Reading a binder against a flavin reductase family protein, one design at a time

The target is a flavin reductase family protein from an unclassified Glaciimonas; the sequence may be one domain of it. Structures and outcomes alike are computed, not measured: a model generates each interface, and binding is predicted by scoring it.

Target sequence: MHFSNMDALTQFERYAMDSTIFRQAMRQQVGAVAVIAAGADGGRTGMTATAVCSVSDTPPMVLVCVNKNASAHALIKSAGHFSVNFLSAQQEDIADCFSGGTGLKAEARFAFGTWSTLQTGAPVLADTLASLDCELINEHQYETHSIFIGRVRACSKGLEDEPLVYFRGKFTSLPEGVAL

The site mixes several surfaces. Arg23, Arg27 and Arg109 bring positive charge, and Asp96 brings negative charge. Thr48, Tyr166 and Phe171 form a largely nonpolar patch, and the loop from Gly100 to Lys105 offers exposed backbone.

The binder is a 71-residue minibinder that meets this site mainly with helix 1, helix 3 and the loop after helix 3.

Starting design: MSFPLTFSNPWDREDLLHVMKGVFRVHGLDLDDPADVDGLSPEQRAELEAEVRENMTDRMQLFLRAPDFDN

In silico complex, binder last:
Amino acid sequence: MHFSNMDALTQFERYAMDSTIFRQAMRQQVGAVAVIAAGADGGRTGMTATAVCSVSDTPPMVLVCVNKNASAHALIKSAGHFSVNFLSAQQEDIADCFSGGTGLKAEARFAFGTWSTLQTGAPVLADTLASLDCELINEHQYETHSIFIGRVRACSKGLEDEPLVYFRGKFTSLPEGVAL
Amino acid sequence: MSFPLTFSNPWDREDLLHVMKGVFRVHGLDLDDPADVDGLSPEQRAELEAEVRENMTDRMQLFLRAPDFDN
Repeated sequence: MHFSNMDALTQFERYAMDSTIFRQAMRQQVGAVAVIAAGADGGRTGMTATAVCSVSDTPPMVLVCVNKNASAHALIKSAGHFSVNFLSAQQEDIADCFSGGTGLKAEARFAFGTWSTLQTGAPVLADTLASLDCELINEHQYETHSIFIGRVRACSKGLEDEPLVYFRGKFTSLPEGVAL
Repeated sequence: MSFPLTFSNPWDREDLLHVMKGVFRVHGLDLDDPADVDGLSPEQRAELEAEVRENMTDRMQLFLRAPDFDN
């Protein structure tokens, strides 16, 4: 088979989008690693995520995208709150735990890290780059995921440290003093 | 025991093995020990498989940026 400029354009236009092709594209996006946590009083769960986006600064609002079948999804809805905990490079073990790497579930995951509360009652992780304590404002469901919109009611100012990053299927970090 | 081979799904094989090792560990089992794997009852196997699927679902929160699975 002969490749030319027209062949390259035809191949691009004829790519049928499926999950494999989509994931290949998305794995090129670097992600700042966060833990999303919800619940109270021995009924907590959380999950590691990279799909976090600021929505507004006045008032302060964020969104998170959560798989409908992820352990935290139902709890975020019922609790009406969630935290967003941006992890430092020193917190890879927490990221691994909250992404199913340790075998621990729900409340047992909170043995990793030190947790407190601020205003909404959501569990807030210590020693992060920053943690956002959010009231759940709305949910928009799209196929496999929900977009949860949160109003930030409080935050912690964390450590000046390098971020934990997820890139091409691996946790990594930035060199000190360099931003992506 | 063909535990890893019964998983025909889109998850990354490396992530799947990592999650399986974690699930075995919390049950006091070692996935790399043939005696632990071969000694599983049908009930234990079903329980471990359910927990692996649950933890893989949480792992899939990273899935948009994870390695290709089954490729």

Each design below makes its substitutions in the running best, which changes only when a design is predicted to bind better.

1. Q: Glutamine comes in place of Asp15 on helix 1, and glycine in place of Asp58 on helix 3. Asp15 only grazes the target's Tyr166, while Asp58 hydrogen-bonds to Ser71 and forms a salt bridge with Arg109. Following both substitutions, how does the binder compare with the running best in its binding to the target?
A: It is predicted to bind far worse, so the running best stays. The model finds no dependable placement, so no new contacts can be read. Glycine has no side chain to replace Asp58's charge, which may matter, though the pair is not separated.

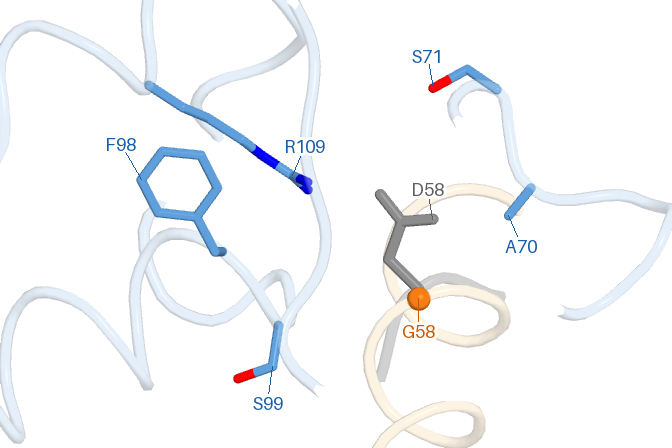
Glycine in place of Asp58, near the target's Ser71, Ser99 and Arg109; the old side chain is gray, the new one orange and the target's residues blue. Dashes in these pictures mark polar contacts in a single prediction; the description keeps to bonds found in a majority of the models.

2. Q: Valine comes in place of Phe7, a loop residue without a steady target contact, and glutamine in place of Asn55 on helix 3, which touches the target's Gly100 and hydrogen-bonds to Arg109. Does this variant still hold onto the target as well as before?
A: Yes, and even better, by prediction; it becomes the running best. Gln55 keeps both contacts, reaches Gly103, and adds side-chain hydrogen bonds to the backbone of Gly103 and Leu104. The longer amide probably helps. Val7 still touches nothing steadily, so its share is unclear.

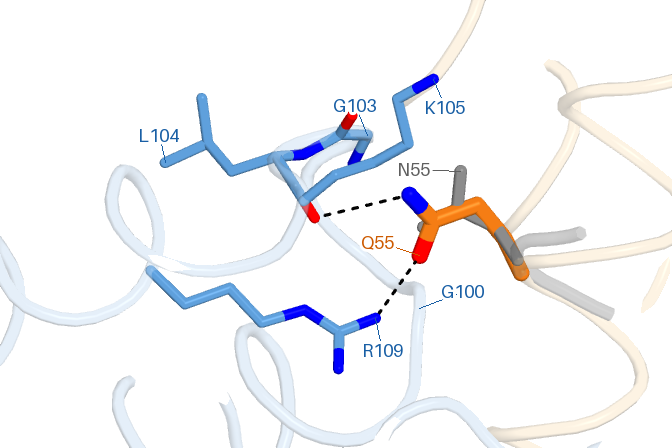
Glutamine in place of Asn55, near the target's Gly100, Gly103, Leu104 and Arg109.

3. Q: In a hypothetical where the running best acquires phenylalanine in place of Asp15, which grazes Tyr166, and leucine in place of Gln55, with its hydrogen bonds to Gly103, Leu104 and Arg109, which direction would binding move?
A: Downward, and by a large step, the prediction says; the running best stays. No reliable pose emerges. Leucine cannot make Gln55's side-chain hydrogen bonds, a likely part of the loss, but Phe15 may contribute too.

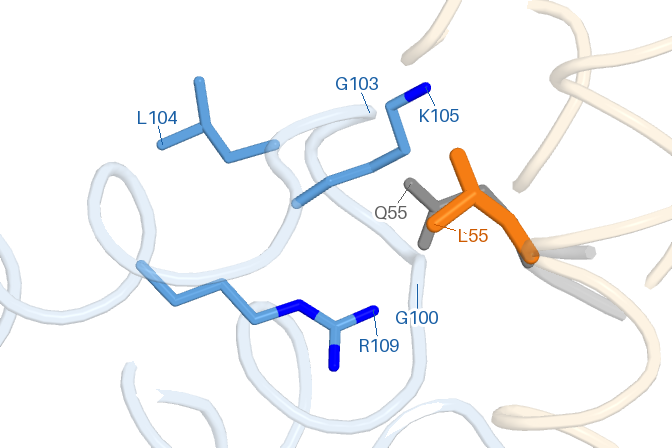
Leucine in place of Gln55, near the target's Gly100, Gly103, Leu104 and Arg109.

4. Q: Good or bad for binding: asparagine in place of His18 on helix 1, together with tyrosine in place of Arg65 in the loop after helix 3? His18 hydrogen-bonds to the target's Asp96 and rests against it. Arg65 lies against Arg23, a residue of like charge.
A: Neither good nor bad: predicted binding is about the same, and the running best stays. Asn18 loses Asp96 and only skims Gly101, while Tyr65 lies against Arg23 and Met26. A loss at one position may be offsetting a gain at the other.

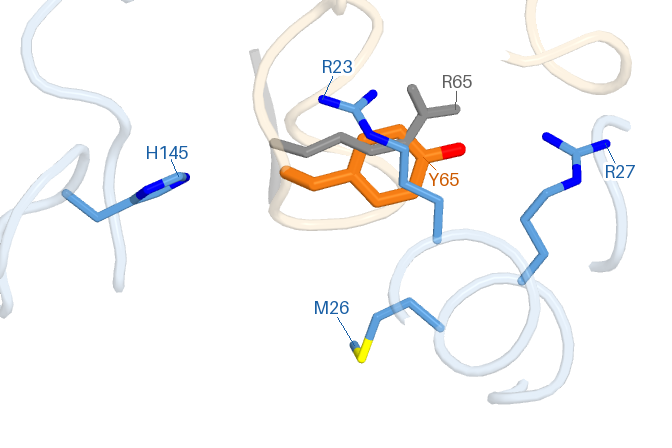
Tyrosine in place of Arg65, near the target's Arg23, Met26 and Arg27.

5. Q: Consider glutamate in place of Arg59 on helix 3 and aspartate in place of Arg65. Arg59 forms a salt bridge with the target's Asp96 and hydrogen-bonds to Ser99; Arg65 lies against Arg23. Do these substitutions raise, lower, or preserve binding to the target?
A: They lower it, with a far worse prediction, and the running best stays. The model offers no trustworthy pose. Glu59 would bring negative charge towards Asp96, a plausible cause, though Asp65 changes at the same time.

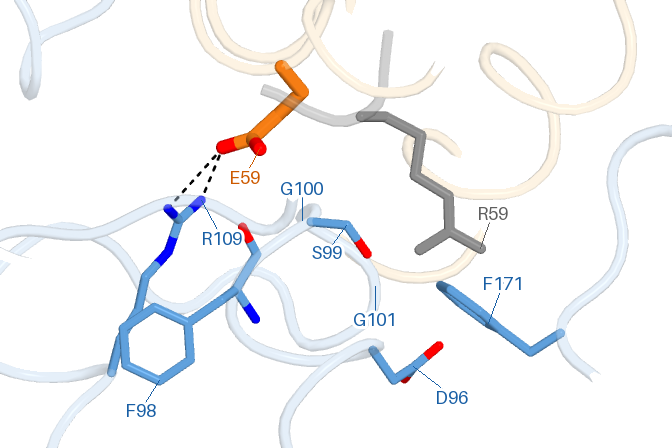
Glutamate in place of Arg59, near the target's Asp96, Ser99 and Arg109.

6. Q: Isoleucine comes in place of Val19, which brushes the target's Gly100, and arginine in place of Leu62 on helix 3. Leu62 presses on Thr48, Tyr166 and Phe171, and its backbone hydrogen-bonds to Thr50. Following both substitutions, how does the binder compare with the running best in its binding to the target?
A: It is predicted to bind worse, and the running best stays. Ile19 settles against Gly100, but Arg62 keeps only Tyr166, adding a hydrogen bond there. A charged side chain probably suits this largely nonpolar patch poorly.

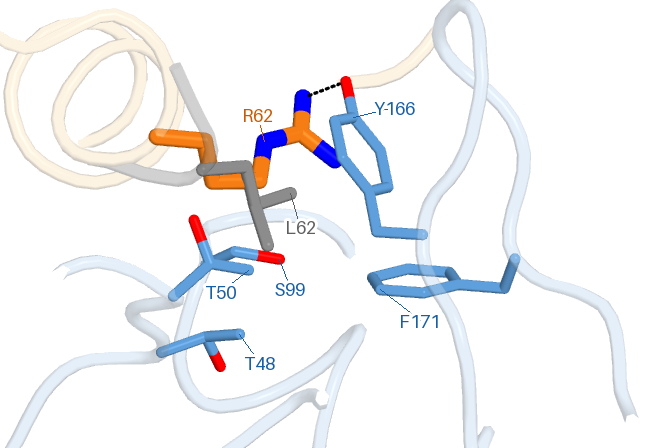
Arginine in place of Leu62, near the target's Thr48, Thr50, Tyr166 and Phe171.

7. Q: Leucine comes in place of Gly22, which skims the target's Gly101 to Gly103, and valine in place of Gln61 on helix 3. Gln61 lies against Met47, Val66, Asn67 and Ala70, and its side chain hydrogen-bonds to the backbone of Cys65 and Asn67. Does this variant still hold onto the target as well as before?
A: No, it is predicted to hold on far less well, and the running best stays. No confident placement survives to be read. Valine cannot supply Gln61's side-chain hydrogen bonds, which may explain part of the drop; Leu22's part is unknown.

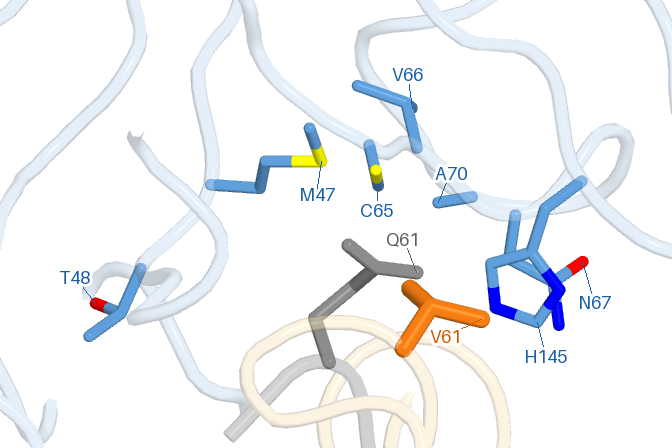
Valine in place of Gln61, laid onto the earlier design's pose, near the target's Met47, Cys65, Asn67 and Ala70.

8. Q: In a hypothetical where the running best acquires glutamate in place of Trp11 on helix 1 and asparagine in place of Leu64 in the loop, which direction would binding move? Trp11 lies against the target's Arg23, Gln24 and Arg27; Leu64 touches Ala51, Cys65 and His145.
A: Upward, according to the prediction, and this design becomes the running best. Glu11 forms a salt bridge with Arg27, as opposite charges allow. Asn64 keeps Ala51 and hydrogen-bonds to His145 through both side chain and backbone. Which substitution helps more is not resolved.

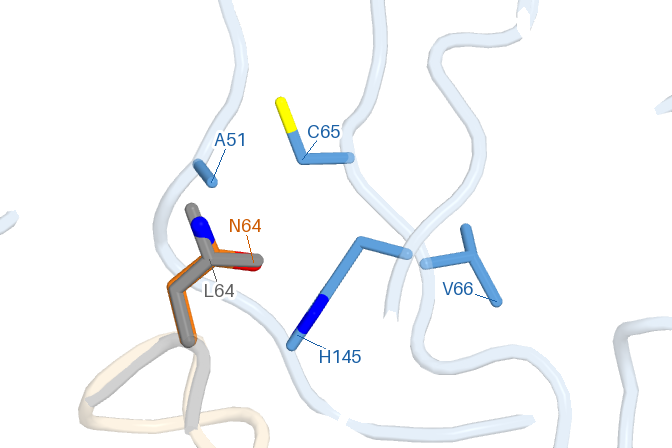
Asparagine in place of Leu64, near the target's Ala51, Cys65 and His145.

9. Q: Good or bad for binding: glycine in place of Asp58, with histidine in place of Asn64? Asp58 holds the target's Ser71 and Arg109; Asn64 holds Ala51 and His145.
A: Bad: predicted binding is worse, and the running best stays. Neither new residue keeps a steady contact with the target, and neighbouring Thr57 loses Asn69 and Ala70. Losing Asp58's charge beside Arg109 is a likely contributor.

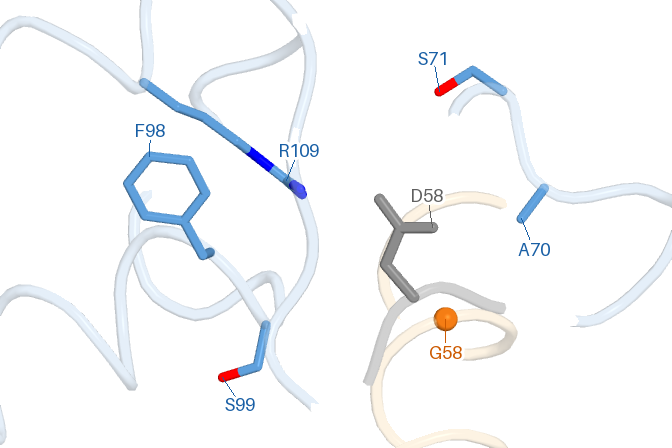
Glycine in place of Asp58, near the target's Ala70, Ser71, Ser99 and Arg109.

10. Q: Consider glutamate in place of Asp58 and phenylalanine in place of Leu62. Asp58 hydrogen-bonds to both side chain and backbone of the target's Ser71 and pairs with Arg109; Leu62 presses on Thr48, Ser99, Tyr166 and Phe171. Do they raise, lower, or preserve binding to the target?
A: They lower it, by prediction, and the running best stays. Glu58 keeps the Arg109 salt bridge but loses the bond to Ser71's backbone. Phe62 keeps Leu62's side-chain neighbours, yet its backbone bond to Thr50 disappears. The added size may fit less well at either position.

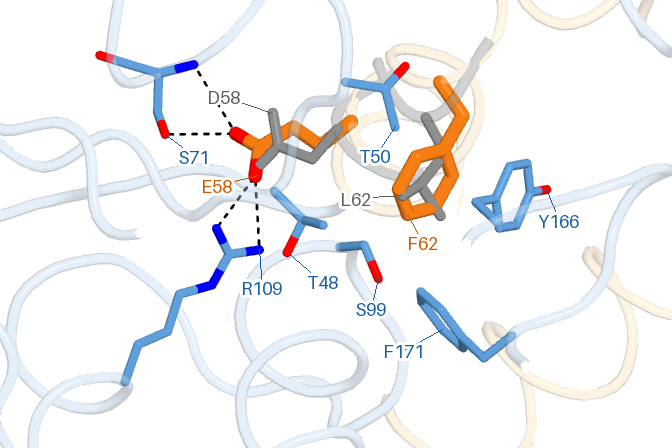
Phenylalanine in place of Leu62 and glutamate in place of Asp58, near the target's Thr50, Ser71, Arg109, Tyr166 and Phe171.

11. Q: Leucine comes in place of Gly22, which skims the target's Gly101 to Gly103, and histidine in place of Asn64, which holds Ala51 and His145. Following both substitutions, how does the binder compare with the running best in its binding to the target?
A: It is predicted to bind far worse, and the running best stays. Leu22 does gain contact with Gly101 and Thr102, but His64 holds nothing steadily, and His18 loses Asp96. Leucine's extra bulk may disturb helix 1's fit.

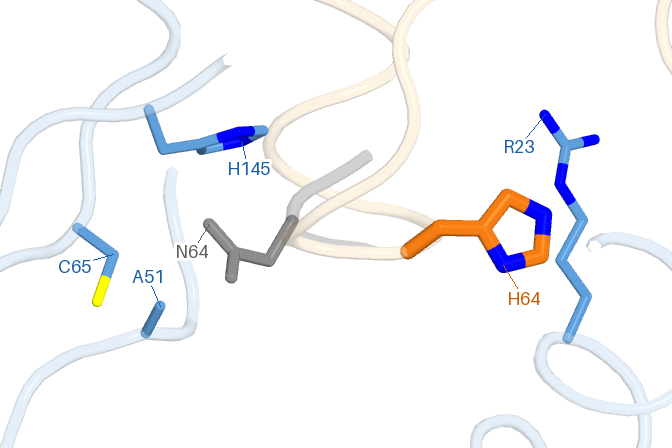
Histidine in place of Asn64, near the target's Ala51, Cys65 and His145.

12. Q: Serine comes in place of Val19, which brushes the target's Gly100, and valine in place of Gln55, which hydrogen-bonds to Gly103, Leu104 and Arg109. Does this variant still hold onto the target as well as before?
A: No, it is predicted to hold on far less well, and the running best stays. Ser19 still only brushes Gly100. Val55 touches Gly100 and Lys105, but all of Gln55's hydrogen bonds are gone, as expected of a nonpolar side chain, and this probably weighs most.

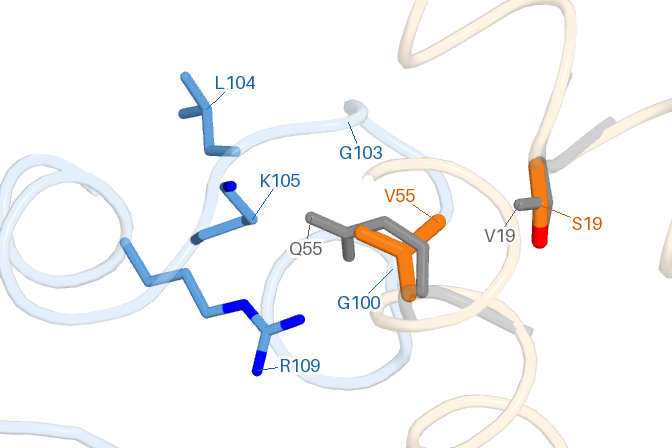
Valine in place of Gln55 and serine in place of Val19, near the target's Gly100, Gly103, Leu104 and Arg109.

13. Q: In a hypothetical where the running best acquires valine in place of Glu11, which forms a salt bridge with the target's Arg27, and proline in place of Asp15, which grazes Tyr166, which direction would binding move?
A: Probably nowhere; the prediction is about level, and the running best stays. Val11 still rests against Arg27 without the salt bridge, and Pro15 touches nothing steadily. Asp58 and Arg59 gain contacts around Ser71 and Ser99, which may compensate.

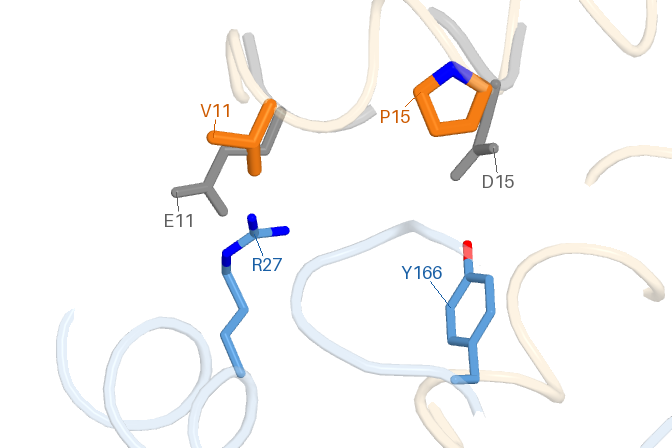
Valine in place of Glu11 and proline in place of Asp15, near the target's Arg27 and Tyr166.

14. Q: Good or bad for binding: glutamate in place of Asp15, with tyrosine in place of Arg65? Asp15 grazes the target's Tyr166, and Arg65 lies against the like-charged Arg23.
A: Good: predicted binding is better, and this design becomes the running best. Glu15 forms a salt bridge with Arg27 and a hydrogen bond with Tyr166. Tyr65 lies against Arg23, Met26 and Arg27. Removing like charge and adding opposite charge probably both suit this arginine-rich area, but their shares are not separated.

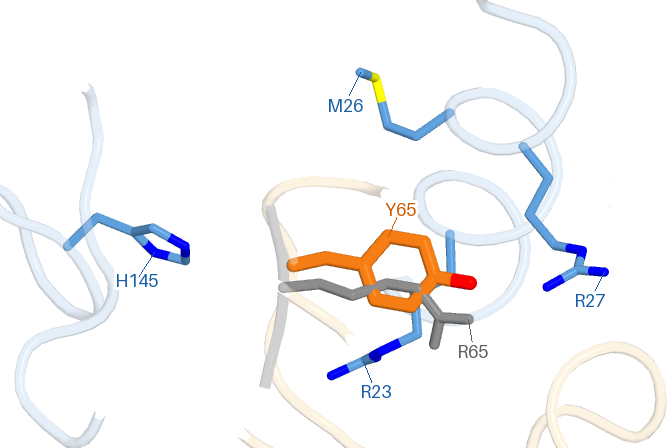
Tyrosine in place of Arg65, near the target's Arg23, Met26 and Arg27.

15. Q: Consider glutamine in place of Asn9, which touches the target's Arg23 and hydrogen-bonds to Gln24, and tyrosine in place of Glu15, which holds Arg27 and Tyr166. Do they raise, lower, or preserve binding to the target?
A: They lower it, by prediction, and the running best stays. Gln9 hydrogen-bonds to Thr20 instead, and Tyr15 merely skims Arg27, Tyr166 and Gly169. Tyrosine lacks the negative charge that pairs with Arg27, a likely part of the loss.

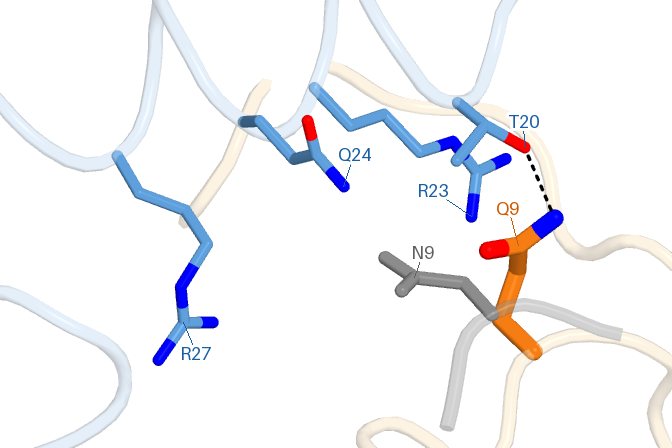
Glutamine in place of Asn9, near the target's Thr20, Arg23 and Gln24.

16. Q: Glutamine comes in place of Asn64, which hydrogen-bonds to the target's His145 and touches Ala51, and phenylalanine in place of Tyr65, which lies against Arg23, Met26 and Arg27. Following both substitutions, how does the binder compare with the running best in its binding to the target?
A: It is predicted to bind worse, and the running best stays. Gln64 gains Thr50 and Cys65 but loses its side-chain bond to His145. Phe65 loses Arg27. These losses may outweigh the gains, though the contacts give no clear verdict.

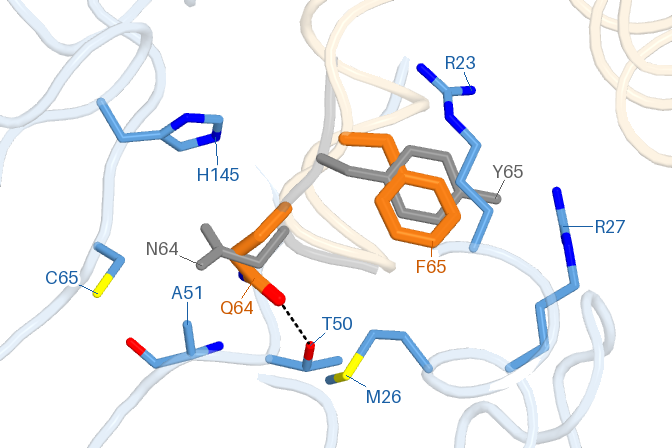
Phenylalanine in place of Tyr65 and glutamine in place of Asn64, near the target's Arg23, Met26, Thr50 and His145.

17. Q: Arginine comes in place of Glu11, which pairs with the target's Arg27, and phenylalanine in place of Leu62, which presses on Val33, Thr48, Ser99, Tyr166 and Phe171. Does this variant still hold onto the target as well as before?
A: No, it is predicted to hold on far less well, and the running best stays. Phe62 keeps all those contacts and adds Thr50. Arg11 sits near Arg27 with like charge, and the salt bridges from Asp12 and Glu15 to Arg27 vanish. Repulsion there is the likelier cause.

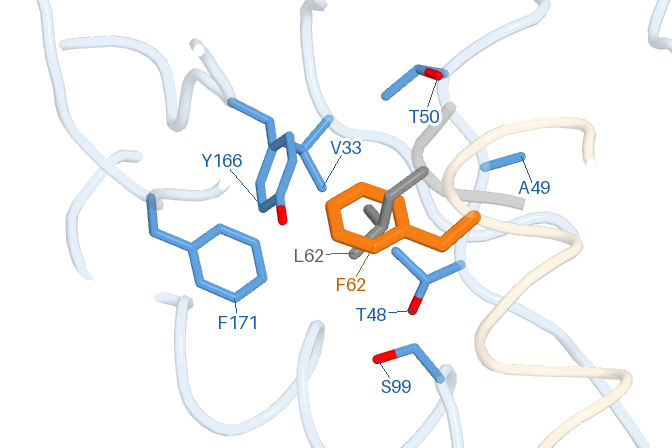
Phenylalanine in place of Leu62, near the target's Val33, Thr48, Tyr166 and Phe171.

18. Q: In a hypothetical where the running best acquires leucine in place of Gln61, whose side chain hydrogen-bonds to the backbone of the target's Cys65 and Asn67, and phenylalanine in place of Leu62, which presses on Val33, Thr48, Ser99, Tyr166 and Phe171, which direction would binding move?
A: Downward, and far, by prediction; the running best stays. Leu61 lies against Met47, Asn67 and Ala70 but cannot make the hydrogen bonds. Phe62 loses Val33 and Ser99. The missing hydrogen bonds are a plausible cause, not an isolated one.

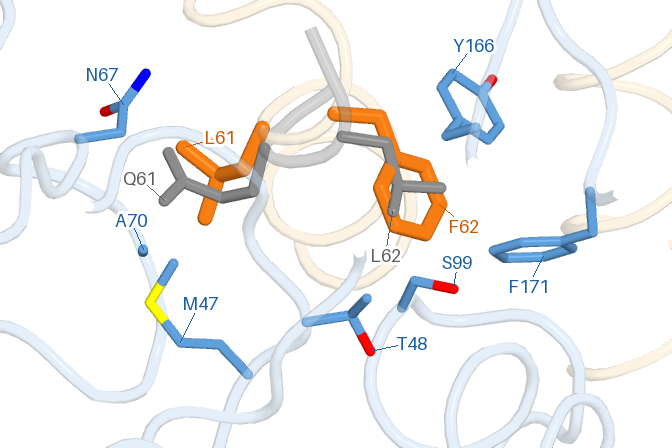
Phenylalanine in place of Leu62 and leucine in place of Gln61, near the target's Met47, Asn67, Tyr166 and Phe171.

The overall best is design 14, predicted to bind far better than the starting design. It carries Val7, Glu11, Glu15, Gln55, Asn64 and Tyr65.

Final design: MSFPLTVSNPEDREELLHVMKGVFRVHGLDLDDPADVDGLSPEQRAELEAEVREQMTDRMQLFNYAPDFDN

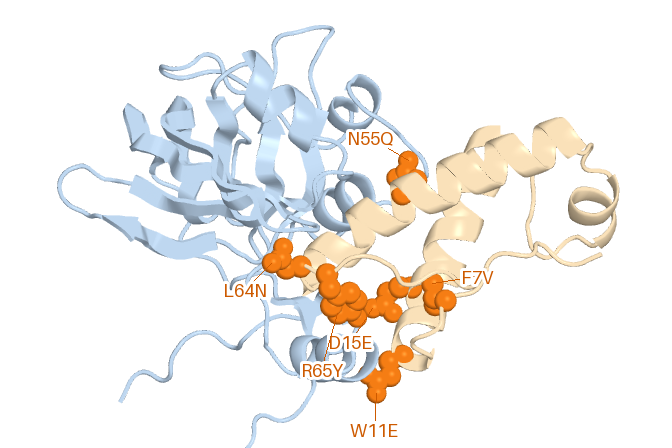
The whole final complex, with the target pale blue, the binder pale orange, and the side chains that differ from the start as orange spheres.

What does this target want from a binder? The predictions favor a polar core on helix 3. Position 55 wants glutamine, reaching the Gly103 and Leu104 backbone and Arg109; leucine and valine there both come with large predicted losses. Position 61 also wants glutamine, for the backbone of Cys65 and Asn67. Position 58 favors aspartate, between Ser71 and Arg109, over glycine or the longer glutamate. Arg59 suits Asp96, and reversing its charge looks unwise.

Position 62 wants a medium-sized nonpolar side chain: leucine outlasts arginine and phenylalanine, though each came with a partner. In the loop, asparagine at 64 suits His145 better than histidine or glutamine appears to, and tyrosine at 65 suits the arginine-rich surface.

On helix 1, negative charge at 11 and 15 matches Arg27. Valine at 11 with proline at 15 once came out level, so neither charge is proven essential, but arginine at 11 is best avoided. So is leucine at 22, present in two designs with large predicted losses. Since every design joins two substitutions, these remain leanings to test one at a time.